Engineer: What is the target, and where does the binder sit?

Analyst: It is a DUF503 domain-containing protein from Zooshikella, possibly a single domain of it. The binder, a nanobody, sits on a set of strands and their neighboring loops. All structures and binding effects here are computed rather than measured.

Engineer: The target sequence is: MHIRLIIFSLQLPGCRSLKEKRQRMAGFKDKFGRLSNVAVTESDYHNSHDLAEWNAVIISKDKQTIERITSQIESGLTSMDVVITEVKSEWI

The starting nanobody is: EVQLVESGGGLVQAGGSLRLFCAASGFTVSNYVMAWLRQAPGKRREWVALINPNGGTYYADSVKDRFTISRDNAKNTVSLQMNSLKPEDTAIYFCARLEYGARTLWGQGTQVTVSS

Co-folded model of the target and the binder:
């Protein structure tokens, strides 16, 4: 069983309120947080309307599955008009 | 301020059982991946069990079917039931809120000693 911890640093271009940010990021949490082996949480910039930092924890017995899910998350963020400025990860 | 406090450690005979408790303050445990890890003398810290926000649980192979992680959302606690204990389970057990790197929140740990 492998566990990957990931942090995403994000910018939300054109986002002008915390309400709009929460609406955009709610779709992200709903899409990826419903997976039984994925957890996503906001870890910083809670009071910023155009910056976000999200943590993901991905669990699988297969590292290839974790890499595929990581790529799906990155693609999902890009499709939501969210700019990924940094991705850091580690295995535990 | 956010904090984790472990309890329930002690000395137990091989084949015995212990239940560890982790009390969280300053955040809601059901919003995070909560985990138990352990560190034996001379070894690196290893994960033991974890519970997802959705209630899914996962175990290291060395403890599967002997240990059970659970969460009490009303009390904001996480527990580890440890059955059929072996001397190799002797370690300091840590409760953690798992996030990348230095964002992981750790308790101070509780000692579990299993005598033969």
């Amino acid at each position: 069983m492998h566990i990957r911890l990931i942090i995403f640093s994000l910018q939300l271009p054109g986002c002008r309120s915390l309400k709009e940010k929460r609406q955009r990021m709610a779709g992200f949490k709903d899409k990826f947080g419903r997976l039984s082996n994925v957890a996503v949480t906001e870890s910083d910039y809670h009071n910023s309307h155009d910056l976000a930092e999200w943590n993901a924890v991905i669990i699988s017995k297969d590292k290839q599955t974790i890499e595929r899910i990581t790529s799906q998350i990155e693609s999902g963020l890009t499709s939501m008009d969210v700019v990924i400025t940094e991705v850091k990860s580690e295995w535990i | 301020e956010v904090q984790l406090v472990e309890s329930g450690g002690g000395l137990v005979q091989a084949g015995g059982s212990l239940r560890l408790f982790c009390a969280a303050s300053g955040f809601t445990v059901s919003n995070y991946v909560m985990a138990w890890l352990r560190q034996a003398p001379g070894k690196r810290r290893e994960w033991v069990a974890l519970i997802n926000p959705n209630g899914g649980t996962y175990y290291a192979d060395s403890v599967k079917d002997r240990f059970t992680i659970s969460r009490d959302n009303a009390k904001n606690t996480v527990s580890l039931q440890m059955n059929s204990l072996k001397p190799e389970d002797t370690a300091i057990y840590f409760c953690a809120r798992l996030e990348y790197g230095a964002r992981t929140l750790w308790g101070q740990g509780t000692q579990v000693t299993v005598s033969s």

Numbering runs sequentially along each chain, not by an antibody scheme. Each trial is compared with the best design so far, the template. What does E99D do in the binder's CDR3?

Analyst: It makes a far poorer predicted binder. E99 rests against target N55, whereas the aspartate variant cannot be placed reliably. The charge is unchanged, so the shorter reach may be the problem.

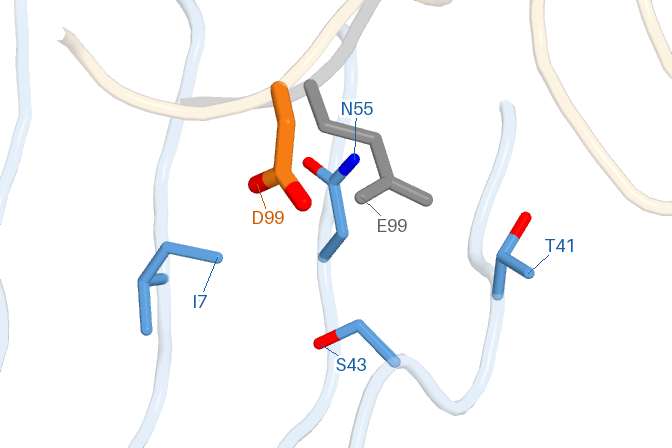
E99D is shown near target T41, S43 and N55, with the old side chain gray, the new one orange and target residues blue. The close-ups each come from a single predicted structure, whose polar contacts are dashed; some don't hold up in repeat predictions, and the text doesn't count them.

Engineer: And R103Q, also in CDR3?

Analyst: It is predicted to destabilize the complex greatly. Arginine forms salt bridges with target D44 and E53. Neutral glutamine loses both and only grazes target S43, E53 and N55.

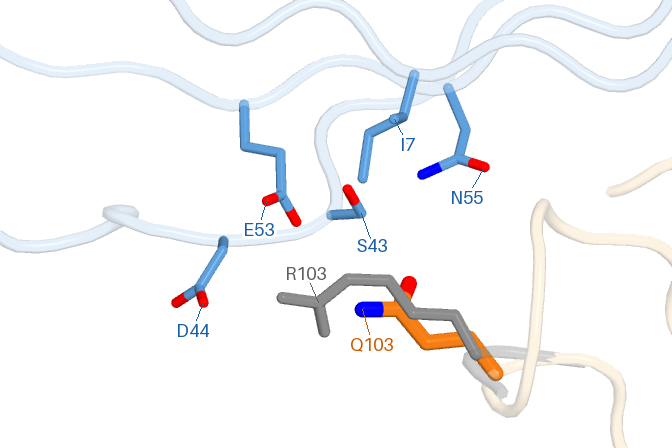
R103Q is shown with target S43, D44, E53 and N55.

Engineer: What about G56N in CDR2?

Analyst: It is predicted to be helpful and enters the template. Glycine has no stable target contact, but asparagine hydrogen-bonds to the backbone of target S36. Binder N54 gains a bond there too, and E99 gains one to target T41. The added amide plausibly anchors CDR2 to an accessible loop backbone.

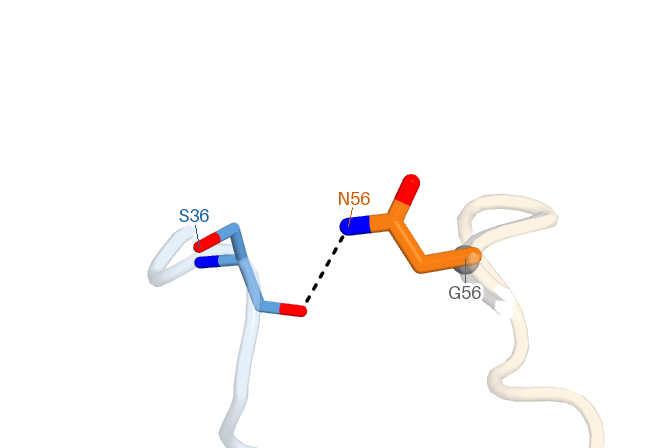
G56N is shown beside target S36.

Engineer: How does Y58F fare in CDR2?

Analyst: It is computed to be unfavorable. Tyrosine lies against target M1 and I59 and bonds to the S36 backbone. Phenylalanine, lacking the hydroxyl, contacts only target N37 and I59. The newly gained bonds from binder N54 and E99 also disappear, so the cost may be spread over several contacts.

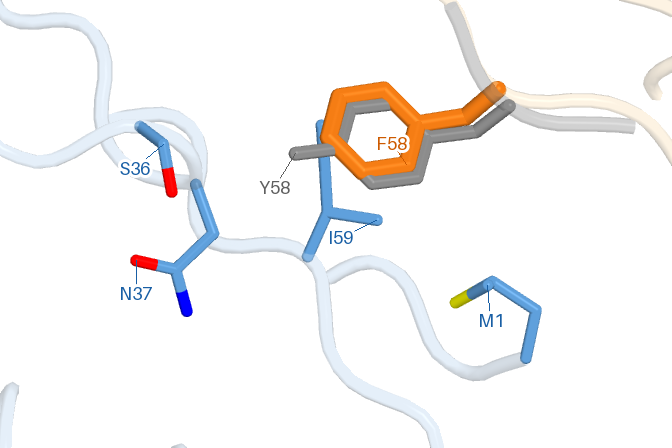
Y58F is shown with target M1, S36, N37 and I59.

Engineer: Back in CDR3, Y100K?

Analyst: That is predicted to be very harmful. The tyrosine spans target L5, I7, K88, S89 and E90, while its backbone bonds to target N55. With lysine, no dependable binding arrangement emerges. A flexible, charged chain probably cannot replace that broad ring.

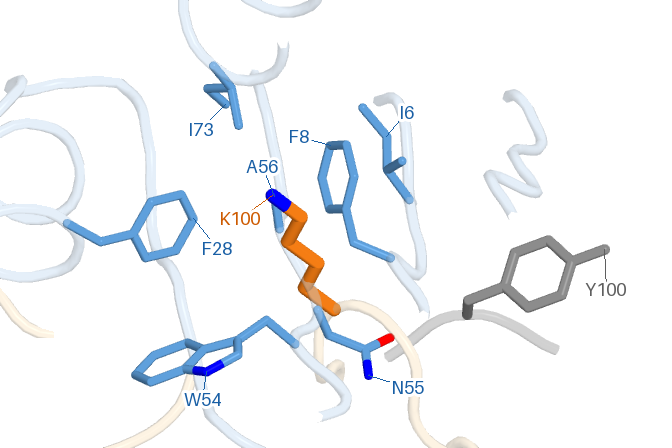
The Y100K variant is laid onto the earlier design's pose, with target I6, F8, W54 and N55 among the residues drawn.

Engineer: And nearby L98W?

Analyst: The result is a much poorer predicted binder. Leucine touches target I92, and the tryptophan variant's placement is uncertain. The indole may be too bulky for this spot.

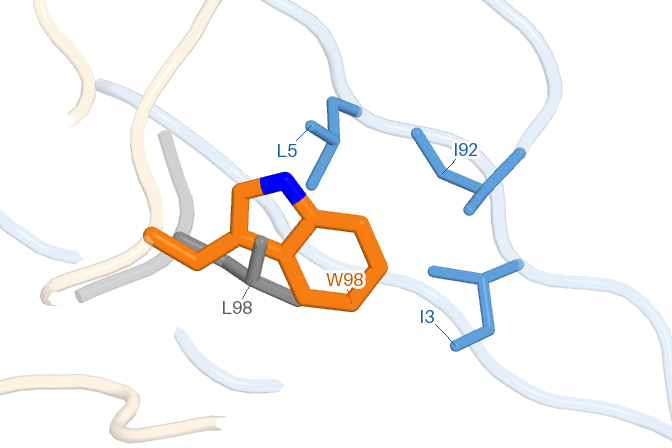
L98W is shown with target I3, L5 and I92.

Engineer: What happens with E99M?

Analyst: It is predicted to stabilize the complex, and joins G56N in the template. Glutamate bonds to target T41 and touches N55; methionine gives up the bond but lies across target T41, S43 and N55. Taken with E99D, this suggests that reach and packing matter more here than negative charge.

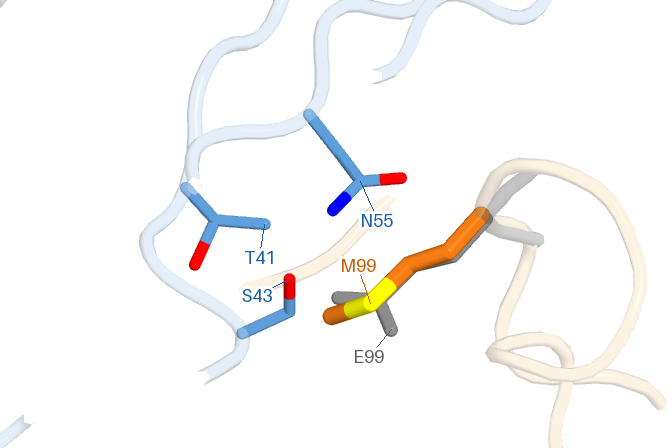
E99M is shown with target T41, S43 and N55.

Engineer: How about G101Y in the same loop?

Analyst: It is predicted to be harmful. The backbone bond to target E90 survives, but the ring adds no contact. Binder L98 gains target L5, while R103 loses its salt bridge to target D44. Replacing the flexible glycine may shift CDR3.

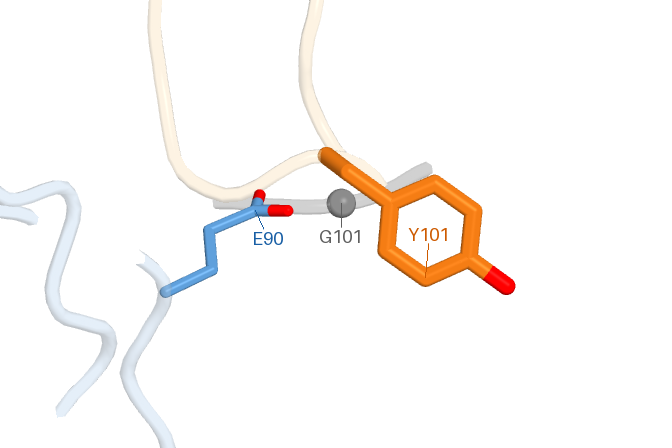
G101Y is shown beside target E90.

Engineer: What does Y58E do?

Analyst: It gives a poorer predicted binder. Glutamate keeps contact with target M1 but loses I59 and the S36 backbone bond, and binder N56 loses its bond as well. A carboxylate seems a poor substitute for a ring on this hydrophobic patch.

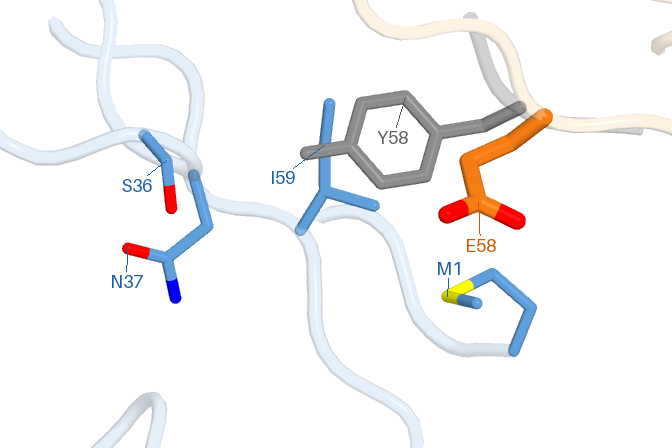
Y58E is shown with target M1, S36 and I59.

Engineer: In CDR1, what about V33I?

Analyst: The substitution is computed to be strongly unfavorable. Valine contacts target V57, and isoleucine reaches A39 as well. However, binder N54 and N56 both lose their bonds to target S36, so the extra carbon may push CDR2 out of position.

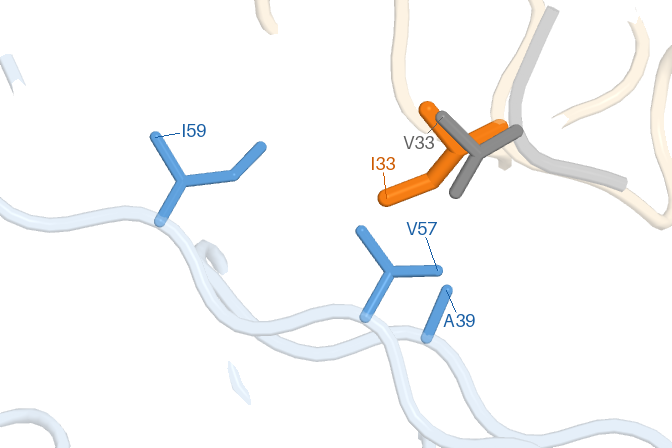
V33I is shown with target A39, V57 and I59.

Engineer: And Y58F again, now that the template has M99?

Analyst: This time it is predicted to be harmless, with no real gain, so tyrosine stays. Phenylalanine loses the bond to target S36 but keeps both M1 and I59 and adds N37. Binder N54 switches its bond from target S36 to the L35 backbone, and M99 leaves target T41. Across the trials at position 58, covering both M1 and I59 appears more important than the hydroxyl.

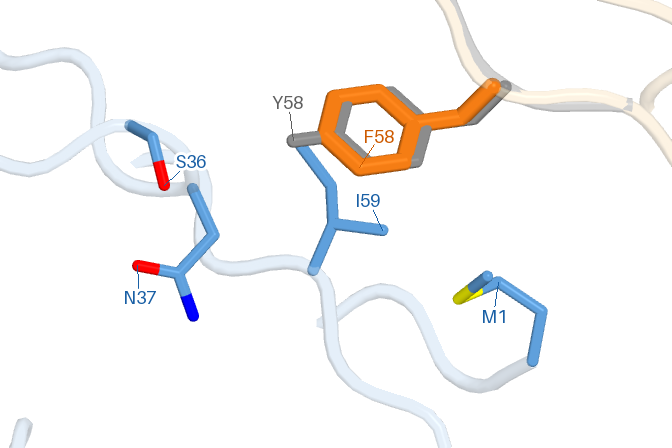
Y58F is shown among target M1, S36, N37 and I59.

Engineer: How does R103Q behave on this template?

Analyst: It is again a far poorer predicted binder. Glutamine now hydrogen-bonds to target E53 and N55, but here those bonds apparently do not make up for the lost salt bridges to D44 and E53.

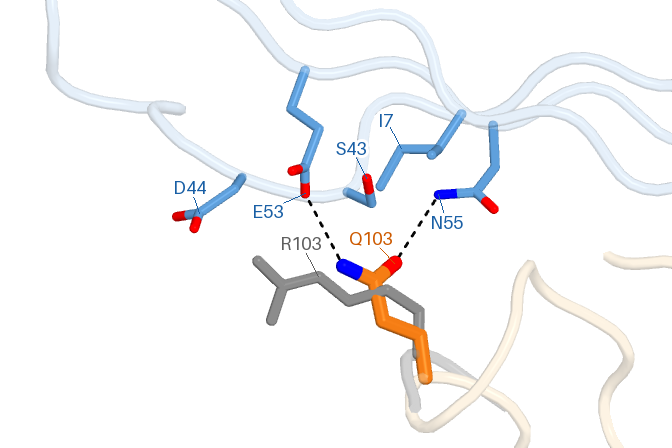
R103Q is shown near target D44, E53 and N55.

Engineer: What about L50Y in CDR2?

Analyst: It is predicted to destabilize the complex severely. Either side chain rests on target I3 and I59. Binder N31 gains a backbone bond to target T41, but N54 loses its bond to target S36 and Y58 loses target M1. The larger ring probably displaces its neighbors.

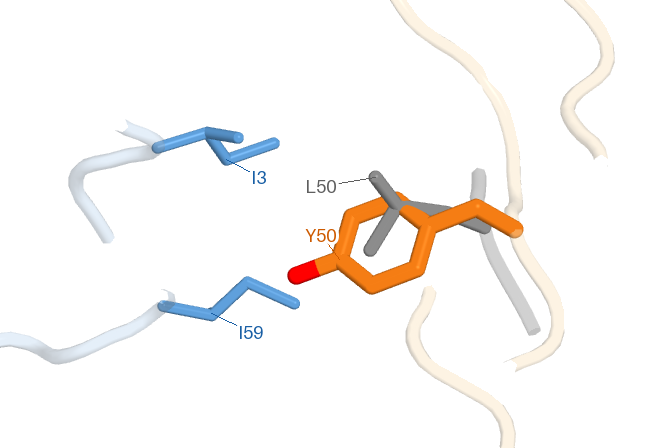
L50Y is shown with target I3 and I59.

Engineer: And N54F?

Analyst: It is computed to be about neutral and is not kept. The bond to the target S36 backbone gives way to ring packing against target R34, L35 and S36, while binder Y58 loses its own bond. The gains and losses seem to cancel.

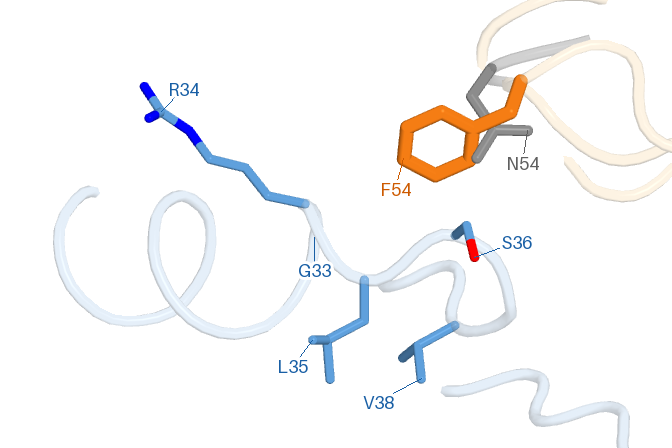
N54F is shown with target R34, L35 and S36.

Engineer: What does N52L do in that loop?

Analyst: It yields a better predicted binder and becomes the template. Asparagine bonds to the target S36 backbone; leucine instead nestles against target N37 and I59. Binder L98 also picks up target L5. With binder N54, N56 and Y58 still bonding to S36, nonpolar packing is plausibly worth more than another bond there.

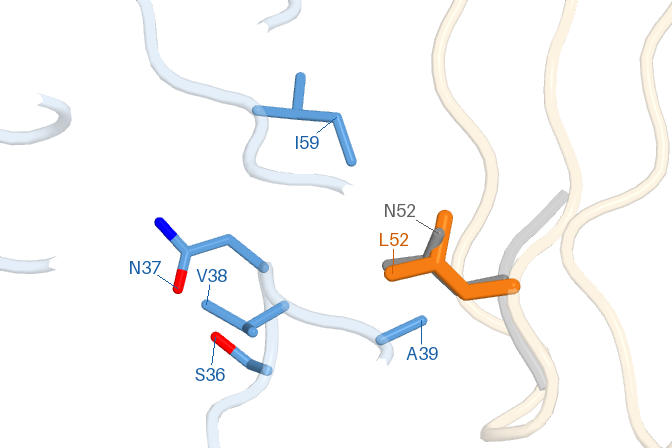
N52L is shown with target S36, N37 and I59.

Engineer: How about R103N?

Analyst: It is predicted to be harmless but no improvement, so arginine stays. The salt bridges to target D44 and E53 vanish, along with firm contact on S43, and asparagine only brushes target I7, S43, E53 and N55. The contacts do not explain why this is tolerated when glutamine is not. The template differs too, so the salt bridges cannot be called essential in every setting.

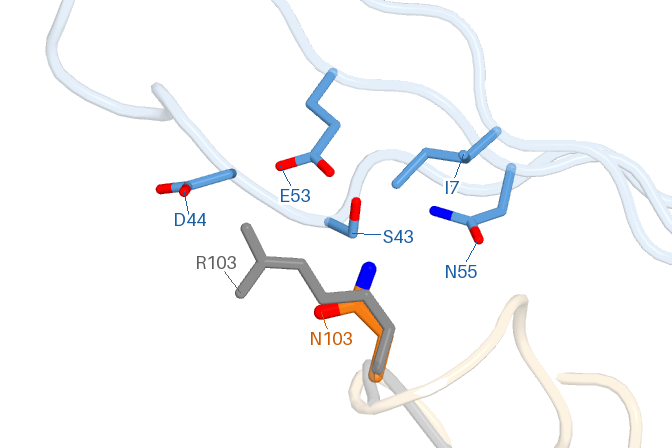
R103N is shown with target I7, S43, D44, E53 and N55.

Engineer: Which design is best overall?

Analyst: N52L/G56N/E99M, a far better predicted binder than the start, with a confidently modelled interface. Its sequence is: EVQLVESGGGLVQAGGSLRLFCAASGFTVSNYVMAWLRQAPGKRREWVALILPNGNTYYADSVKDRFTISRDNAKNTVSLQMNSLKPEDTAIYFCARLMYGARTLWGQGTQVTVSS

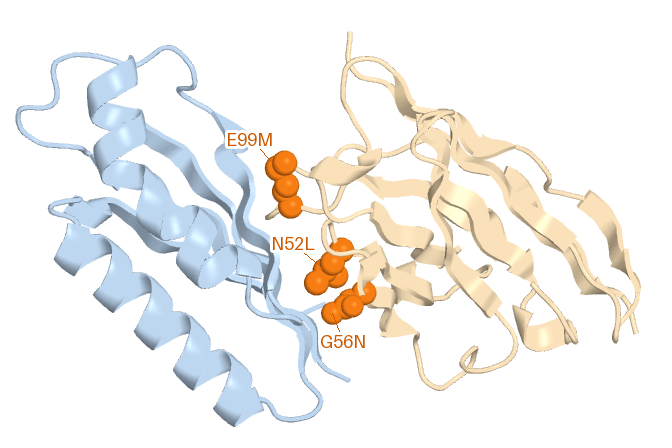
The whole final complex is shown with the target pale blue, the binder pale orange and the N52L/G56N/E99M side chains as orange spheres.

Engineer: So what does this target want from a binder?

Analyst: The predictions favor closely fitted nonpolar cover for target M1, I3, L5, V57, I59 and I92, supplied by binder V33, W47, L50, L52, L98 and an aromatic ring at 58, though W47 is never varied. Beside that patch, they favor hydrogen bonds to the target S36 backbone, notably from N56, while binder position 54 accepts an amide or a ring.

In CDR3 they favor long, uncharged methionine at 99, tyrosine at 100 and glycine at 101. Arginine at 103 suits target D44 and E53, although asparagine does about as well in the final design. They disfavor extra bulk at binder positions 33, 50, 98 and 101, glutamate at 58, aspartate at 99, lysine at 100 and glutamine at 103.